Student: How does a binder grip a surface where oily side chains lie among charged ones? Our target is a polyketide cyclase from Actinosynnema.

Target sequence: MNDWPRLTQDEQRELLAVIAVTLLESAPSDWQRIVLEHRQLGGHIEISVGLISEDGALRAWTPPQRVWHRFQDLRAGAREPDRGTWFTARYTLERPDRFDVHYEWTAEPEFREPPTARDYREDREEFPRGPEHTPAWFRDRLREAVGDPGHKACL

Starting minibinder: MKFKYEKELPPGTKLRIFKIKGEKAIYAVLDVVNKDGDSVMFIFKKENGKWKLVLTYESYIGDPNSPENKRLRKVAKKLAKEALEKLNSQ

Structure prediction before any mutation:
């Protein structure tokens, strides 16, 4: 069993509310639209942030570090037996009160830096997937990671 | 808190006040959840003694456009209005 238990739907909604409120409280007061994307595979985590202000300008902004911990908690807690968990969460906040979340369970995350072989192995071990829930790209990357070490002469 | 539709409320429906560690503002969350797990969540923030709706999140396990989920949204909107009125009457 993983060291983080599965979350009930109520518990997932609570974490989601905490994340949303944290984003709302930390954003510049003139924000109009925020798109935040959390991409994770094992210990490899990347976050992308886009913030559009009321005047339409794209504005630089970094969410508080505690948001990253909450995304990780949500990812681990959302796991399902033999299905793993999602790879990417995309949060959209748009005034006056719109809040949407999309979870991507299948498509390869658009990482800027490739995850390591260890990241793939750790993700598989922590969040096991049956064959019908293992994307081809994940299987291929895992094979490259496992089968890449040195070669030995066959006798 | 009691709602007009208490006998017809989706079974997972609840309103709670919550405060998040590290945040000074006071929030309330209304979850409206049916037996199948489809849900609408409303977040209210207390500012200057007055509550206002700040976030709405819809989450459907089934078809968002099913008759059941269309009804869920209608009920949720009514409950959100009632919740906001009651919060502001305290």
């Amino acid at each position: 069993m993983n060291d983080w238990p599965r979350l009930t739907q109520d518990e997932q909604r609570e974490l989601l509310a905490v994340i949303a409120v944290t984003l709302l409280e930390s954003a510049p007061s003139d924000w109009q639209r925020i798109v935040l994307e959390h991409r994770q595979l094992g210990g490899h985590i990347e976050i992308s942030v886009g913030l559009i202000s009321e005047d339409g300008a794209l504005r630089a902004w970094t969410p508080p570090q505690r948001v990253w911990h909450r995304f990780q908690d949500l990812r681990a807690g959302a796991r399902e037996p033999d299905r793993g968990t999602w790879f990417t969460a995309r949060y959209t906040l748009e005034r006056p009160d719109r809040f949407d979340v999309h979870y991507e369970w299948t498509a390869e995350p658009e990482f800027r830096e490739p995850p390591t072989a260890r990241d793939y192995r750790e993700d598989r071990e922590e969040f096991p997937r049956g064959p019908e829930h293992t994307p081809a790209w994940f299987r291929d990357r895992l094979r490259e990671a496992v089968g890449d070490p040195g070669h030995k002469a066959c006798l | 808190m009691k709602f007009k539709y208490e006998k017809e409320l989706p079974p997972g429906t609840k309103l709670r006040i919550f405060k998040i560690k590290g945040e000074k503002a006071i929030y309330a969350v209304l979850d409206v959840v049916n037996k199948d797990g489809d849900s609408v969540m409303f977040i209210f923030k207390k500012e200057n003694g007055k509550w206002k709706l700040v976030l709405t999140y819809e989450s459907y396990i089934g078809d968002p456009n099913s008759p059941e989920n269309k009804r869920l949204r209608k009920v949720a909107k009514k409950l959100a209005k009632e919740a906001l009125e009651k919060l502001n009457s305290q």

Tutor: The site combines a helical face, where A17, V18, V21 and L24 lie among D10, R13, E14 and E25, with a strand edge around F99. The starting binder meets both with its own strands. Every structure and binding effect here is a model's computed guess, not a measurement.

Student: Is binding lower or higher after S39->T in the binder's third strand?

Tutor: Neither; it is predicted to be essentially the same. Serine only grazes target R13, as does threonine, which keeps the hydroxyl and adds a methyl. The starting design remains the incumbent, our best so far.

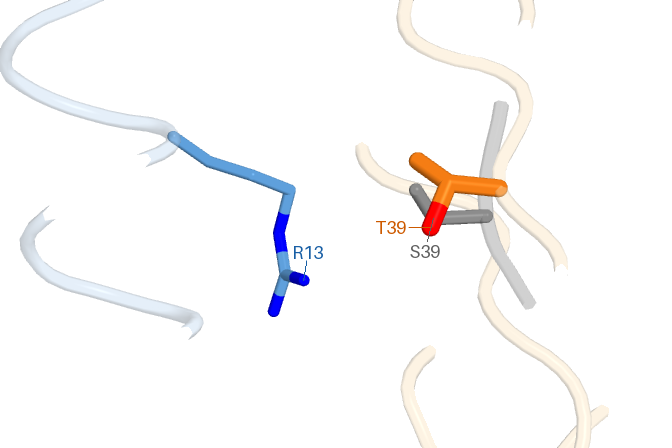
S39->T beside target R13, with the old side chain gray, the new one orange and target residues blue. Dashes in these pictures mark polar contacts in a single prediction; the text counts only contacts that most of the models share.

Student: Does L79->V, in the binder's helix, strengthen or weaken the complex?

Tutor: It strengthens the modelled complex and becomes the incumbent. Neither side chain has lasting contact with the target. Elsewhere, binder R16 gains a salt bridge, packing and a backbone hydrogen bond with target D10, while binder I20 and I43 leave target V21, and binder K45 loses its salt bridge to target E25. Perhaps the smaller side chain changes how the helix supports the sheet.

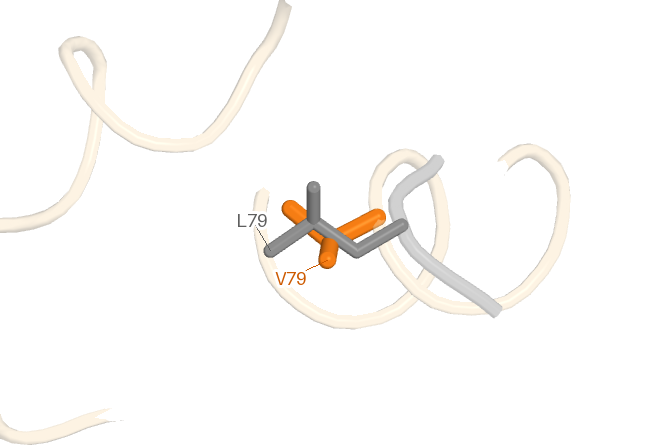
L79->V, with no target residue near enough to show.

Student: With S39->T on this new background, does the binder become less sticky?

Tutor: Yes, far less sticky in the prediction. Binder S39 now hydrogen-bonds to target R13, whereas threonine just brushes it. Binder R16 also loses its bonds to target D10. A substitution can apparently become costly once the original residue has a job.

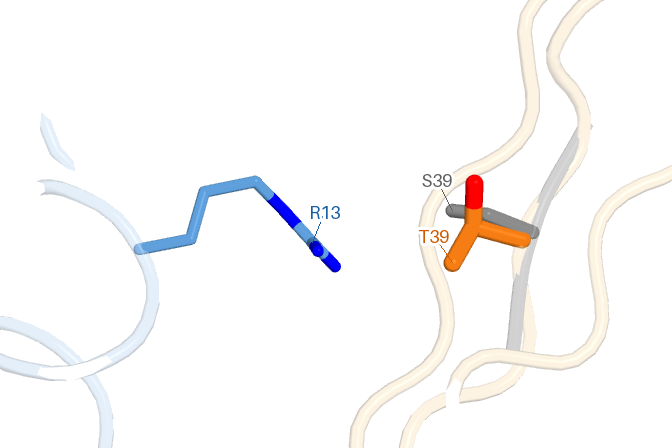
S39->T with target R13.

Student: Is binding lower or higher after L15->P in the binder's first strand?

Tutor: Much lower, by prediction. Neither residue holds the target, but the binder's flanking K14 and R16 lose contacts with target D10. Proline lacks a backbone NH and fits strands poorly, so it probably distorts the stretch presenting those charges.

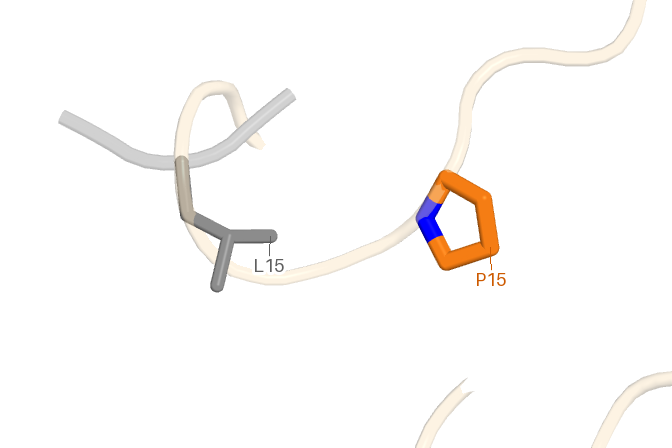
L15->P, with no target residue in range.

Student: Does K7->D, in a binder loop, strengthen or weaken the complex?

Tutor: It is expected to weaken it greatly. Neither residue makes a steady target contact, yet binder E23 and K24 lose backbone hydrogen bonds to target E25, and binder I20 leaves target A17. The contacts don't explain how the charge reversal does this.

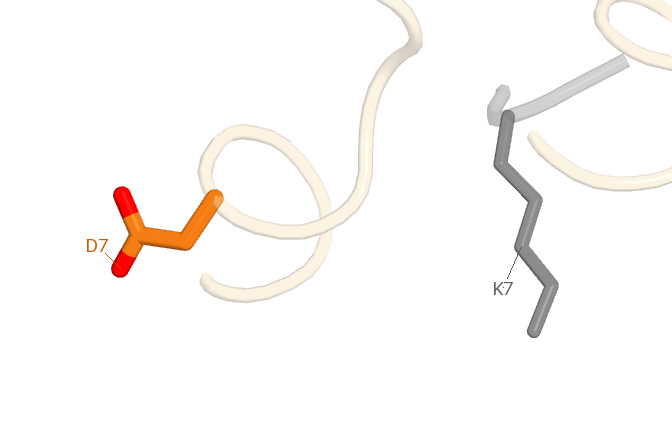
K7->D, with no target residue close by.

Student: With I20->A in the first strand, does the binder become less sticky?

Tutor: Yes, the computed drop is large. Isoleucine rests against target A17 and V18; alanine keeps only V18. Binder E23 and K24 also lose their hydrogen bonds to target E25. A lone methyl seems too small to span this hydrophobic patch.

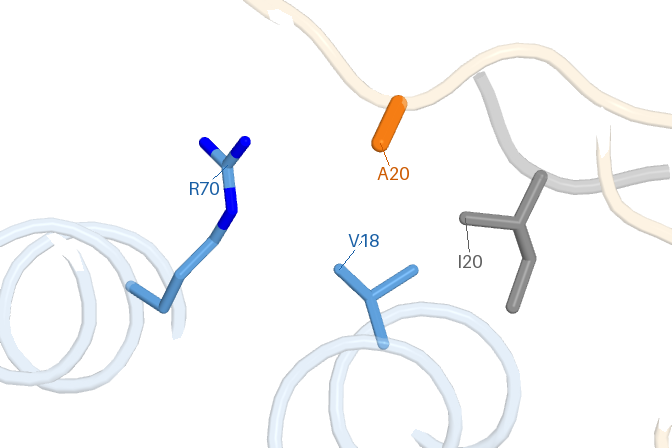
I20->A with target V18 and R70.

Student: Is binding lower or higher after E23->D in the binder loop following that strand?

Tutor: Neither; predicted binding hardly changes, and the incumbent stays. Aspartate preserves the salt bridge to target R66 and the backbone hydrogen bond to target E25, though its charge sits near that glutamate's. Either acid appears to serve.

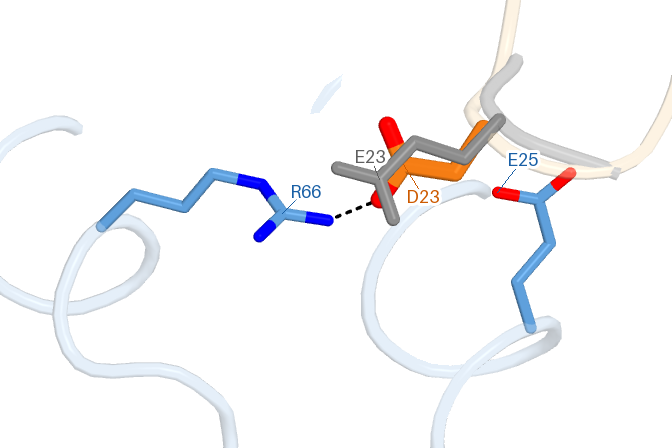
E23->D with target E25 and R66.

Student: Does M41->F, in the binder's third strand, strengthen or weaken the complex?

Tutor: It weakens it sharply in the model. Methionine lies against target R13 and A17. With phenylalanine, no reliable binding arrangement emerges, so the new contacts are unknown. A rigid ring may not fit where a flexible chain does.

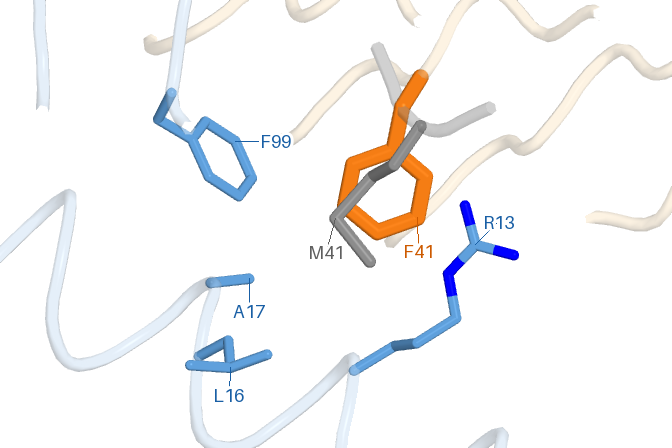
M41->F with target R13, L16, A17 and F99.

Student: With the loop substitution A25->E, does the binder become less sticky?

Tutor: Yes, it is predicted to be much less sticky. The alanine hydrogen-bonds through the backbone to target E25. The new glutamate holds no steady contact, the binder shifts, and its E23 loses its bond to target E25 too. Repulsion between the acids is a plausible cause.

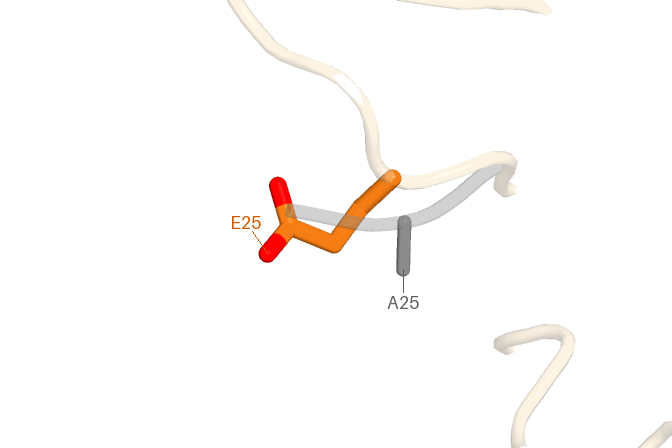
A25->E, with no target residue close enough to draw.

Student: Is binding lower or higher after M41->E in the binder?

Tutor: The prediction is far lower. Glutamate forms a salt bridge with target R13, but methionine's packing against R13 and A17 disappears and the binder changes position. Together with the phenylalanine variant, this suggests a need for a side chain both nonpolar and flexible.

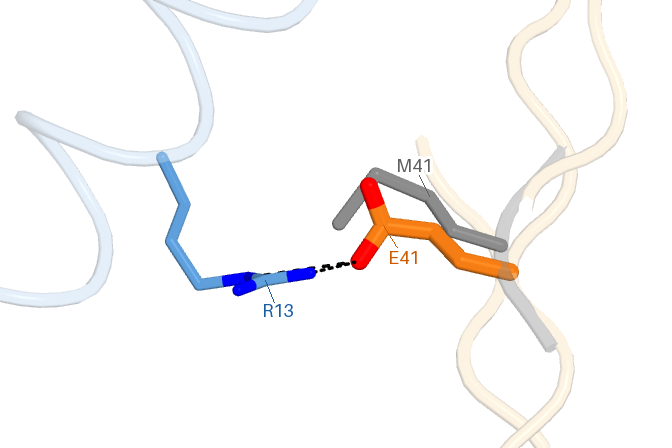
M41->E with target R13.

Student: Does V54->H, in the binder's fourth strand, strengthen or weaken the complex?

Tutor: It weakens the computed complex. Valine nestles against target L24, while histidine merely skims L24, P96 and D97. Nearby, binder L55 loses target A20, and binder Y57 loses target L16. The larger, more polar ring likely unsettles this strand's packing.

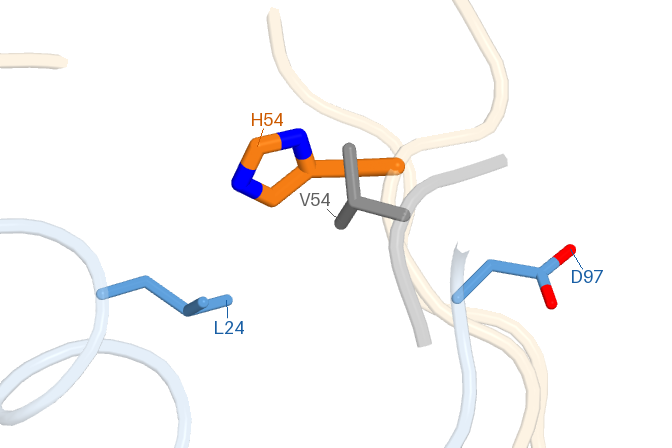
V54->H with target L24 and D97.

Student: With V29->I in the second strand, does the binder become less sticky?

Tutor: Yes, less sticky according to the model. Valine sits against target A17, but isoleucine, although larger, scarcely meets it. Binder R16 also loses its hold on target D10. There may be no room for the extra carbon without rearrangement.

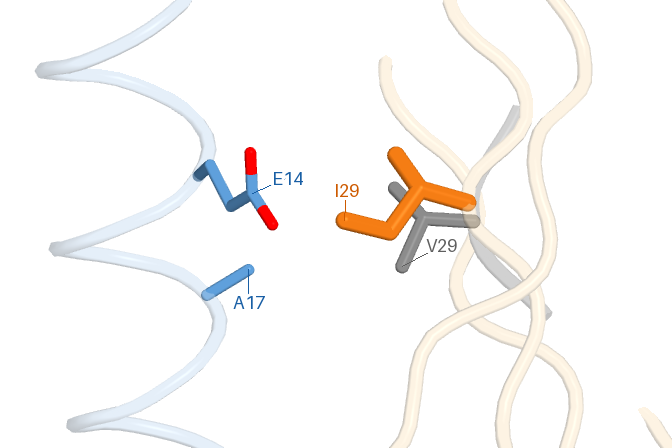
V29->I with target E14 and A17.

Student: Is binding lower or higher after S59->N in the binder's fourth strand?

Tutor: Higher in the prediction, so this variant becomes the incumbent. Neither polar residue steadily touches the target. Binder I20 regains target V21, binder M41 trades target A17 for L16, and binder L55 leaves target A20. The benefit looks indirect, and these contacts don't establish its cause.

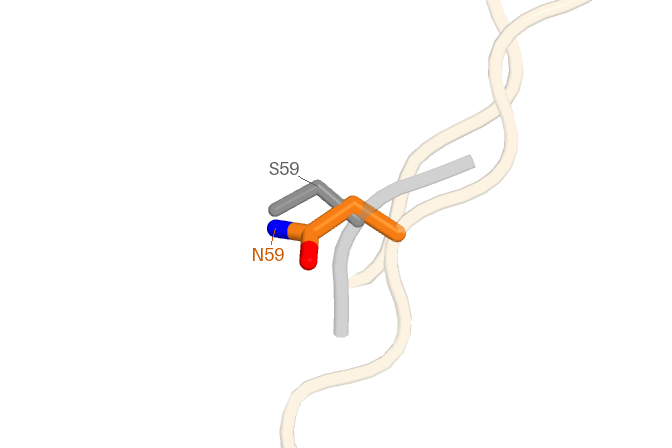
S59->N, with no target residue near enough to appear.

Student: Does V54->H strengthen or weaken the complex now that the binder carries N59?

Tutor: It weakens the predicted complex severely. Valine's packing on target L24 again gives way to a glancing touch, while binder M41 loses target L16 and binder I43 loses target A17. On both backgrounds, the compact hydrocarbon seems the better match for leucine.

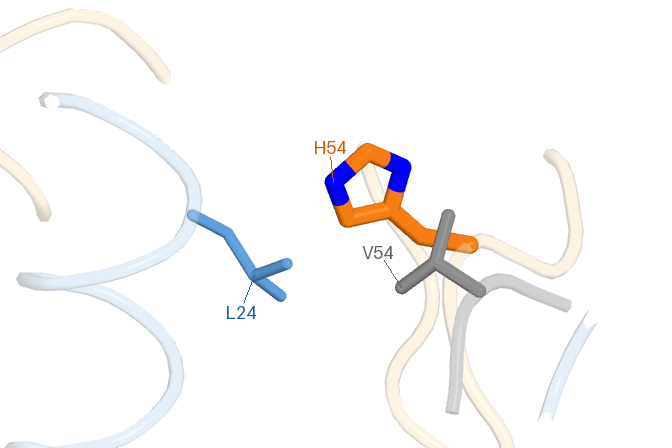
V54->H with target L24.

Student: With I20->F, does the binder become less sticky?

Tutor: Yes, a steep loss is expected. Isoleucine covers target A17, V18 and V21; phenylalanine keeps V18 but exchanges the others for target L15. As with alanine, binder E23 and K24 lose their hydrogen bonds to target E25. With smaller and larger replacements both faring badly, isoleucine's shape probably helps seat that loop.

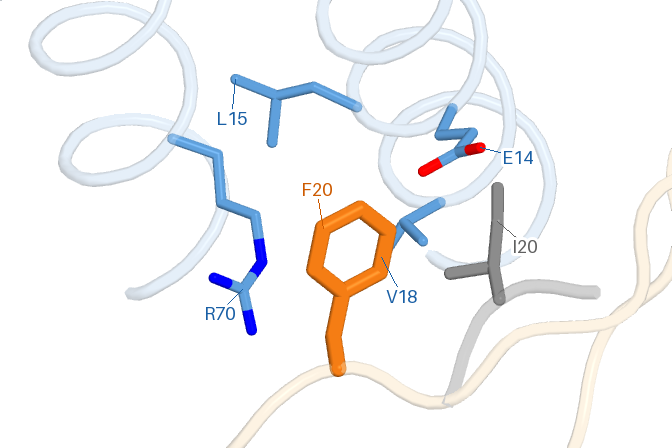
I20->F with target E14, L15, V18 and R70.

Student: Which design comes out best overall?

Tutor: The one carrying L79->V and S59->N, both outside the direct contacts. It is predicted to bind far better than the start, with a confidently modelled interface.

Final sequence: MKFKYEKELPPGTKLRIFKIKGEKAIYAVLDVVNKDGDSVMFIFKKENGKWKLVLTYENYIGDPNSPENKRLRKVAKKVAKEALEKLNSQ

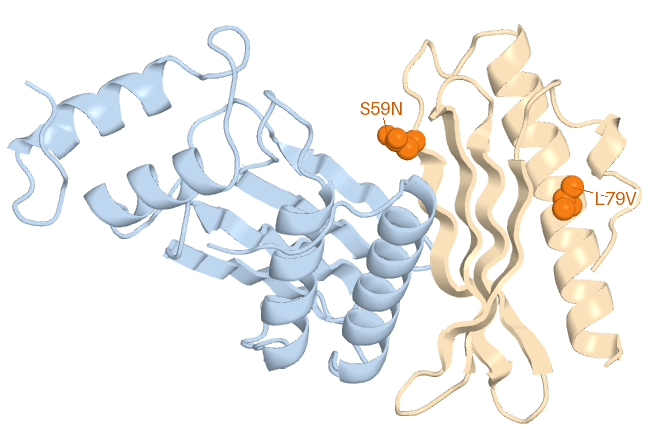
The final complex, with the target pale blue, the binder pale orange and side chains differing from the start as orange spheres.

Student: So what does this target want from a binder?

Tutor: The predictions favor a closely fitted nonpolar center: binder I20 across target A17, V18 and V21, compact V29 on target A17, flexible M41 against target R13 and L16, and V54 on target L24. Binder T56 pairs backbone to backbone with target D97 and F99, flanked by binder L55 and Y57 packing on F99, although no variant tests those three positions.

Around that center, they favor complementary polar groups: binder K14 and R16 for target D10, with R16 also reaching target E14; binder D31 and S39 for target R13; and an acid at binder position 23 for target R66. The backbone of binder loop 23 to 25 holds target E25.

They disfavor proline in the first strand, acids at binder positions 7, 25 and 41, rings at 20, 41 and 54, shrinking I20, enlarging V29, and threonine at 39 once serine bonds to the target.